# Designing a nanobody against a PemK/MazF family toxin

The target is a type II toxin-antitoxin system PemK/MazF family toxin from Janibacter melonis.

Target sequence: MSTGEVVWAWVPFEEDHRRGKDRPALVIGADGPWLLGLPMTSQDHDLDEAQERRAGRQWVDVGSGDWDRRRRRSEARLDRVVRLDPARVRRAGGTVDRAAYDAVLVALGAVRRGEPYDDDPV

Starting nanobody, numbered sequentially along the chain: QVKLEESGGGLVQAGGSLRLSCAASERLFSIGTRAWFRQAPGAEREFVAVIIPVIDTIYYADSVKGRFTISRDNAKVTVYLQMNNLKREDTAVYFCAVSRDILLDFKPEDFPYWGQGTQVTVSS

This is the structural model for those sequences.
Amino acid sequence: MSTGEVVWAWVPFEEDHRRGKDRPALVIGADGPWLLGLPMTSQDHDLDEAQERRAGRQWVDVGSGDWDRRRRRSEARLDRVVRLDPARVRRAGGTVDRAAYDAVLVALGAVRRGEPYDDDPV
Amino acid sequence: QVKLEESGGGLVQAGGSLRLSCAASERLFSIGTRAWFRQAPGAEREFVAVIIPVIDTIYYADSVKGRFTISRDNAKVTVYLQMNNLKREDTAVYFCAVSRDILLDFKPEDFPYWGQGTQVTVSS
Repeated sequence: MSTGEVVWAWVPFEEDHRRGKDRPALVIGADGPWLLGLPMTSQDHDLDEAQERRAGRQWVDVGSGDWDRRRRRSEARLDRVVRLDPARVRRAGGTVDRAAYDAVLVALGAVRRGEPYDDDPV
Repeated sequence: QVKLEESGGGLVQAGGSLRLSCAASERLFSIGTRAWFRQAPGAEREFVAVIIPVIDTIYYADSVKGRFTISRDNAKVTVYLQMNNLKREDTAVYFCAVSRDILLDFKPEDFPYWGQGTQVTVSS
């Protein structure tokens, strides 16, 4: 694993963890056999930033890179850390640059207390 | 470039105490994973203690729980290891290690930045 690497992973829906979809995730660390990831989305798929803030979701810009075919600006979700099986992820291409990665960890520290992850491993 | 500087090692009698310090050249590493490892002669590096400030979490190896305390100074990019009730088996070179990642499995190979180490020798 490389610092700031983006992977494609199946990420469960918050409302029903038996359901989910493939999406890019920013790898921020490890917990035993699991990778720790932040789900990512592109700016073009964000429907309403005000609605996301009202739902308590917090996002930080990570720039663009090879993980998105259309090279759209992407965001990482700060309020949901998922554990990912390294055998089940695929490299999405590229890494978030150092400055953006450091900003993610600073922002994560402002949001998070205590637990290092939010969901059961997938 | 990250530089790590350990200090505070030395010779101490069994039952005594030492306080190790590890200063880092960059403040941003105060938010990743800061760890102490140790290596006795002929042995592999073993995990001692870790602090992960971003999630406000501390872990210890079972062999040192209750005797060692890891802490940090937020005004300085410094992590401490207070070692009390030292035993002969605590004799080792103690290393400070840092990662920008959140590391919860404490493997030495996952840490990209290391200090040069400080010797702790516990006599009978």

Every structure and effect described here comes from computational prediction, not from measurement.

## Round 1: L28I/V54S/D101M/L103M

Together, these substitutions are predicted to weaken binding, so the parent sequence stays. In the parent, binder L28 touches target D102, V54 rests on target L108 and G109, and D101 hydrogen-bonds to target T3 and Y101. Binder L103 only grazes target A30. The variant has no reliable pose, and no single change can be blamed.

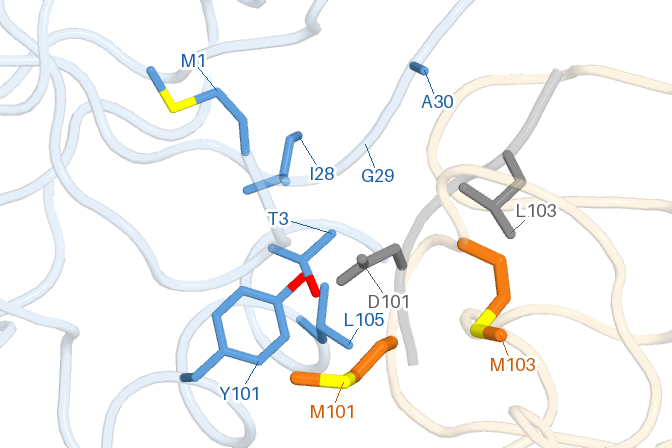
Binder D101M and L103M near target T3, I28, A30 and Y101, with old side chains in gray, new ones in orange and target residues in blue. Here and below, any dashes link polar atoms that lie close in one sampled model; the description keeps to bonds found in a majority of the models.

## Round 2: I55L

I55L in CDR2 is computed to be favorable and joins the parent sequence. Both side chains lie against target P116. Leucine branches farther from the backbone and may fit more comfortably, but the contacts do not explain the gain.

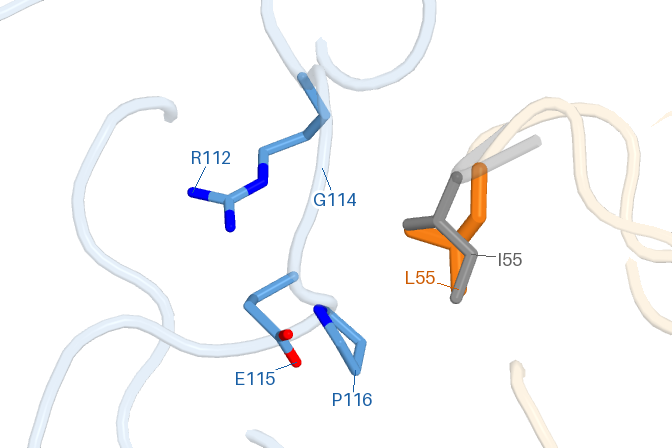
Binder I55L beside target R112, G114, E115 and P116.

## Round 3: L28H/I31Y/D101S/L104Y

This combination ranks higher, and all four substitutions carry forward. In CDR1, H28 keeps leucine's contact with target R98 but loses D102, while Y31 adds target D102 to the L105 and V106 that isoleucine touched.

In CDR3, S101 retains the hydrogen bond to target T3, giving up another to Y101 and packing on I28 and G29. Binder Y104 keeps its backbone bond to target A30 and extends its reach from D31 and P116 to L36 and Y117. Elsewhere, binder V54 leaves target L108 and G109, and R100 trades packing on target T3 for Y101. The larger tyrosines may help by covering more surface, though this round cannot divide the credit.

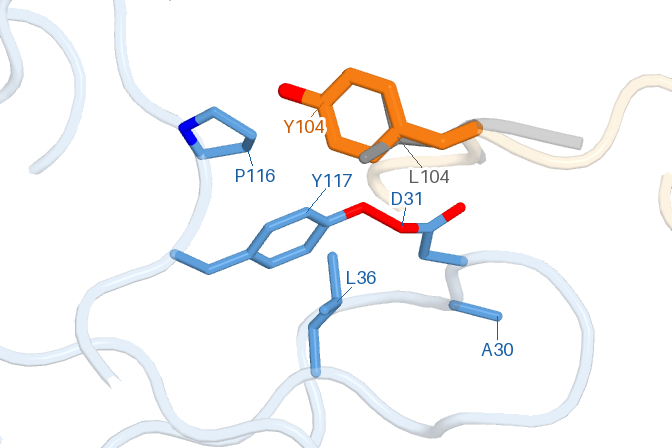
Binder L104Y among target A30, D31, L36, P116 and Y117.

## Round 4: Y104L

Restoring leucine at binder position 104 is predicted to be harmful, so tyrosine stays. The backbone bond to target A30 and the packing on D31 and L36 survive, but P116 and Y117 are lost. Binder H28 also loses target R98. The ring's reach toward the target's C-terminal loop probably accounts for part of the previous round's gain.

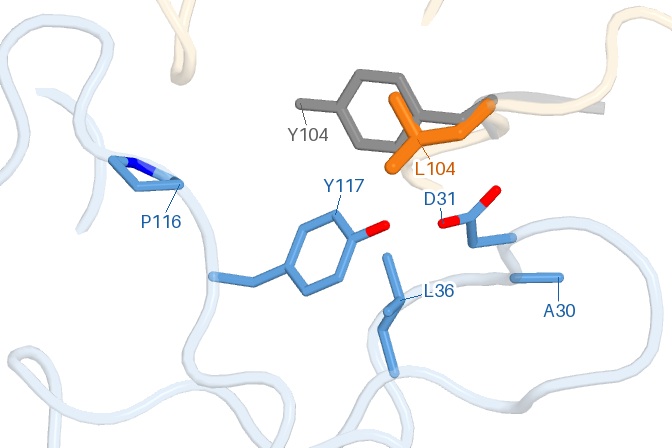
Binder Y104L with target A30, D31, L36, P116 and Y117.

## Round 5: T57R

T57R ranks far lower and is dropped. Binder T57, in CDR2, has no consistent contact with the target, yet arginine leaves the complex without a dependable pose. A long, charged side chain might crowd the interface or disturb CDR2, but the contacts offer no explanation.

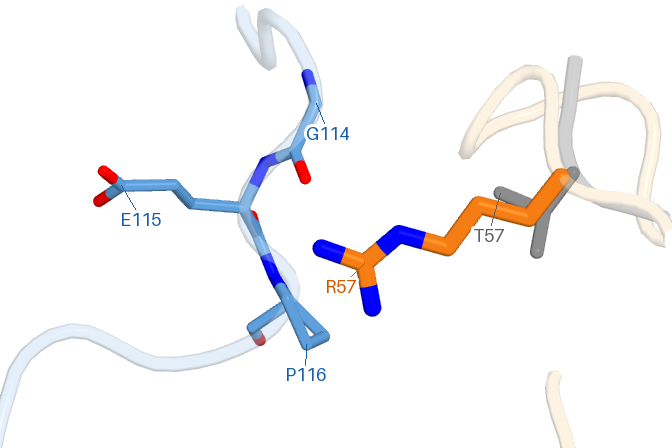
Binder T57R laid onto the parent's pose, near target G114, E115 and P116.

## Round 6: I102V

Shortening binder I102 to valine is predicted to weaken binding sharply, and the parent is kept. This CDR3 residue pairs its backbone with target I28 and A30, like an added β-strand, while its side chain meets target L105. With valine, the placement becomes uncertain. The missing carbon may be needed to reach the hydrophobic surface beside the strand.

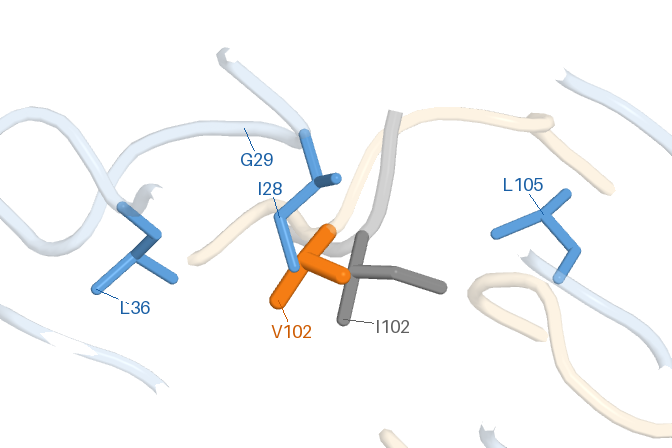
Binder I102V near target I28, G29, L36 and L105.

## Round 7: I102L

Leucine at the same position is predicted to be harmless, ranking about level with the parent, which keeps I102. The backbone bonds to target I28 and A30 remain, as does the packing on L105. Set beside valine, this suggests that hydrophobic bulk matters more here than branching.

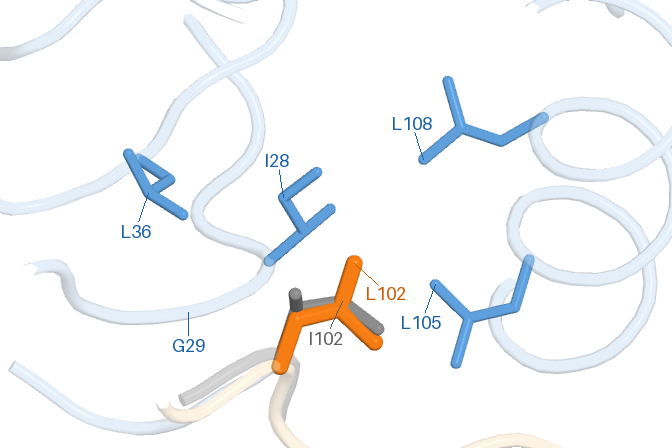
Binder I102L with target I28, G29, L36, L105 and L108.

## Round 8: L103V

L103V is computed to be strongly unfavorable and is discarded. Binder L103 merely brushes target A30, yet the valine variant has no trustworthy pose. Direct contact explains little, so leucine may instead support the shape of CDR3.

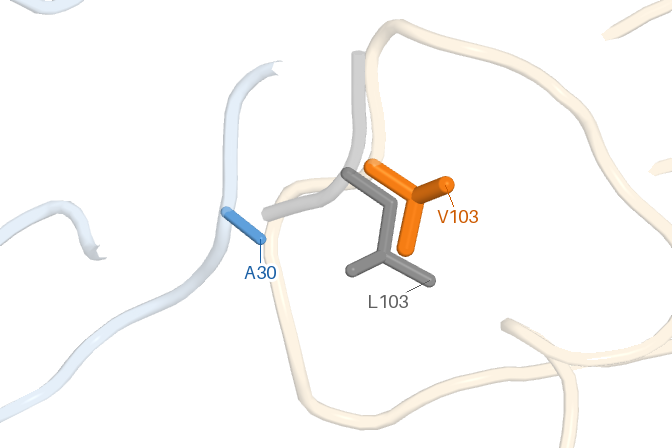
Binder L103V beside target A30.

## Round 9: L55M/S101D/I102L/Y104E

This set ranks far below the parent sequence and is not adopted. In the parent, binder L55 touches target R112, S101 bonds to T3, I102 pairs with the target strand, and Y104 spans target D31, L36, P116 and Y117. The variant cannot be placed with confidence. I102L was tolerated alone, and Y104E is a plausible culprit because it swaps the ring for a negative charge near target D31, but its effect is not isolated.

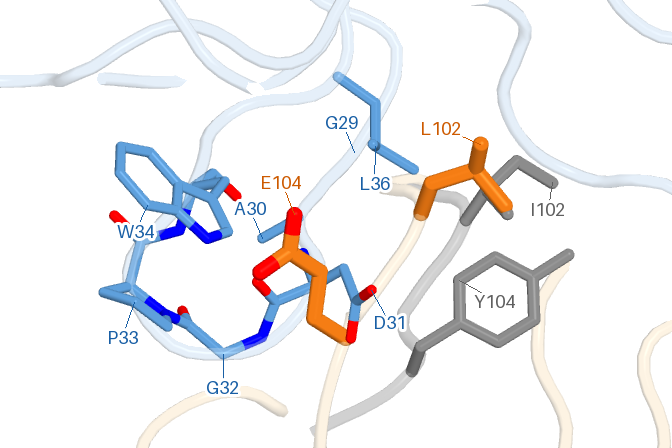
Binder I102L and Y104E laid onto the parent's pose, near target A30, D31 and L36.

## Round 10: L103I

Isoleucine at binder position 103 is predicted to be harmful, though less so than valine, and leucine stays. Old and new side chains both just skim target A30, so the contacts do not explain the loss. Isoleucine and valine both branch next to the backbone, which may suit this part of CDR3 poorly.

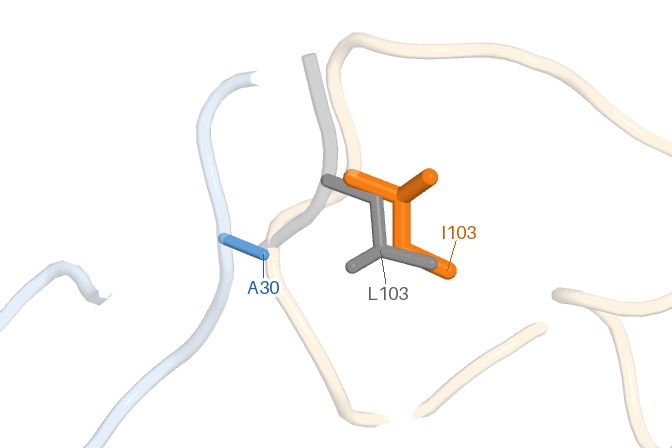
Binder L103I beside target A30.

## Round 11: G32D

G32D in CDR1 is predicted to weaken binding greatly and is left behind. Like glycine, aspartate makes only glancing contact with target L105. Binder Y31 loses target D102, while V54 regains L108. A charge may be unwelcome beside the hydrophobic L105, or the loop may need glycine's small size and flexibility.

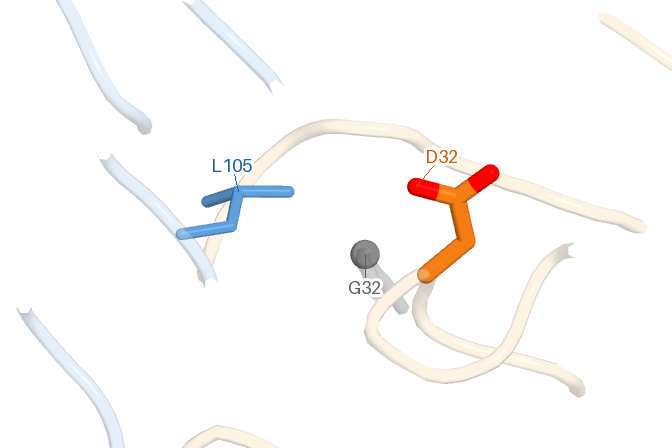
Binder G32D next to target L105.

## Round 12: S101L

S101L is predicted to be helpful and enters the parent sequence. The binder gives up serine's hydrogen bond to target T3 and packs leucine against target I28, while R100 picks up contact with T3. Covering this nonpolar patch appears to be worth more than the lost polar bond.

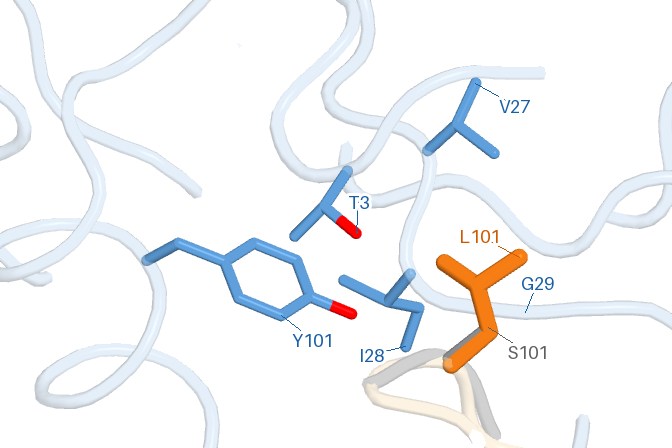
Binder S101L among target T3, V27, I28, G29 and Y101.

## Round 13: H28I

With H28I, the design ranks higher, giving a new parent sequence. Binder H28 touched target R98, whereas isoleucine lies against D102 and L105 on the same helix, where leucine offers a natural hydrophobic partner.

Other contacts adjust too. Binder V54, L101 and D105 gain target G109, Y101 and A30, respectively, while Y31 loses target D102 and Y104 loses L36. L28I was part of round 1, so a substitution from an unfavorable set can still help in another background.

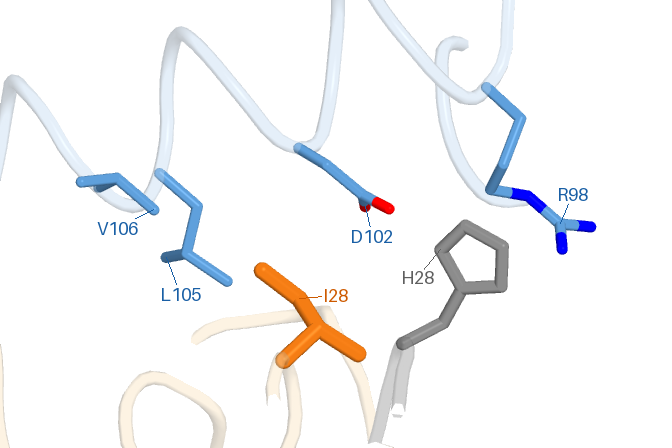
Binder H28I along target R98, D102, L105 and V106.

## Round 14: L101K

Lysine at binder position 101 is computed to be highly unfavorable, so leucine is retained. L101 packs against target M1, I28, G29 and Y101. Lysine instead bonds to the M1 backbone and touches T3, the pose shifts, and binder D105 loses target A30. Again, a hydrogen bond seems a poor substitute for nonpolar packing here.

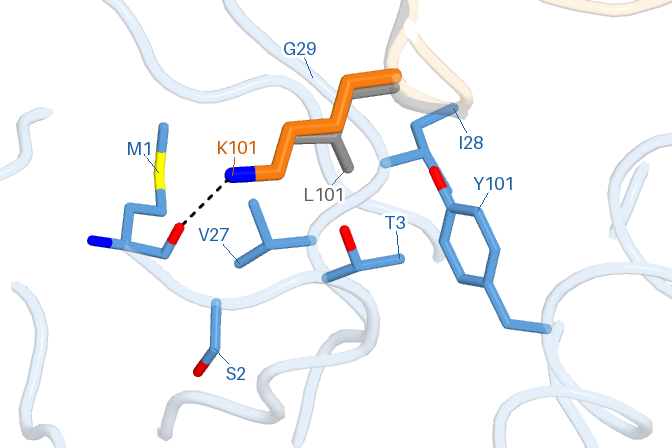
Binder L101K near target M1, T3, I28, G29 and Y101.

## Round 15: G32E/I102T/Y104R/D105P

These substitutions rank much lower as a group, and none is kept. No convincing pose emerges. In the parent, binder G32 sits close to target L105, I102 packs on target I28 and L36, Y104 hydrogen-bonds to D31 and touches Y117, and D105 rests on target A30 and G32. Threonine is smaller and more polar than isoleucine, arginine replaces the ring, glutamate adds charge and proline constrains the backbone. Any of these could contribute.

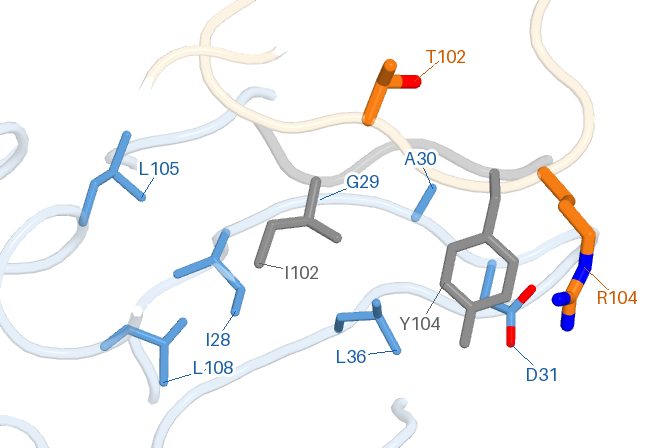
Binder I102T and Y104R near target I28, A30, D31, L36 and L105.

## Round 16: G32R

G32R is predicted to be very harmful, and the parent stands. Glycine's faint contact with target L105 gives way to a complex with no well-defined pose. Since either charge fares badly at binder position 32, limited room or a need for glycine's flexibility is a likelier cause than the sign of the charge.

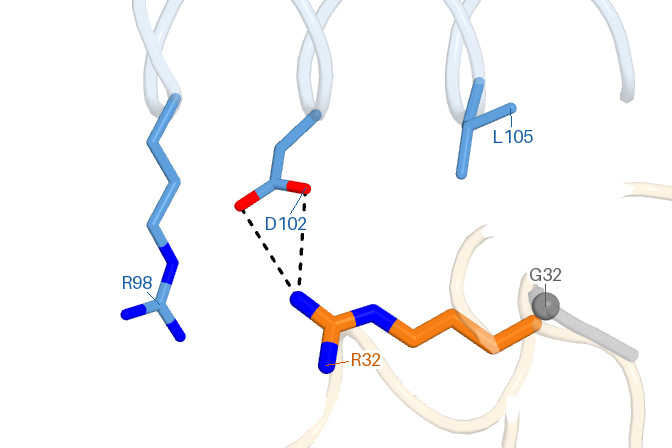
Binder G32R near target R98, D102 and L105.

## The resulting design

The best design is the round 13 sequence, carrying L28I/I31Y/I55L/D101L/L104Y. It ranks far above the start, and its interface is predicted with confidence.

Final sequence: QVKLEESGGGLVQAGGSLRLSCAASERIFSYGTRAWFRQAPGAEREFVAVIIPVLDTIYYADSVKGRFTISRDNAKVTVYLQMNNLKREDTAVYFCAVSRLILYDFKPEDFPYWGQGTQVTVSS

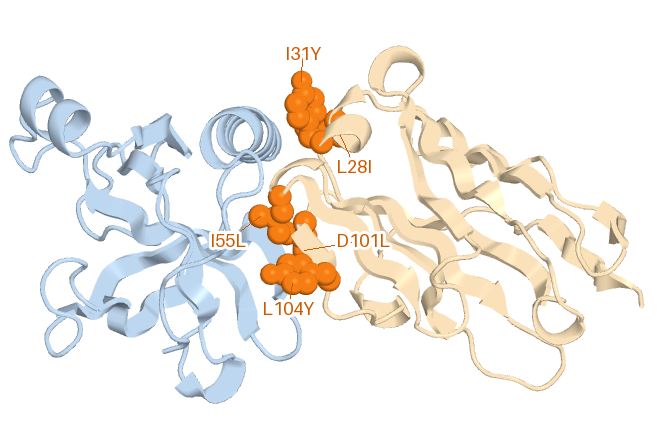
The whole final complex, with the target in pale blue, the binder in pale orange and side chains that differ from the start as orange spheres.

## What this target wants from a binder

The predictions favor a CDR3 that pairs with the target's strand, with backbone bonds from binder 102 to target I28 and A30, and from binder 104 to A30. Around that pairing, they prefer leucine at 101, isoleucine or leucine at 102, leucine at 103, and tyrosine at 104 reaching target Y117. Binder R100 forms a salt bridge with target D102 despite the nearby positive R98, though it was never varied.

On the target's helix, the models favor isoleucine over histidine at binder 28, next to target D102 and L105. Binder Y31 covers target L105 and V106, although its own contribution was never isolated. In CDR2, V54 touches target G109, and leucine is preferred to isoleucine at 55, beside the C-terminal loop.

The predictions argue against charged replacements for binder G32, arginine at 57, lysine at 101, valine at 102, and valine or isoleucine at 103. Positions 32, 57 and 103 make little or no contact with the target, yet appear costly to change in these ways.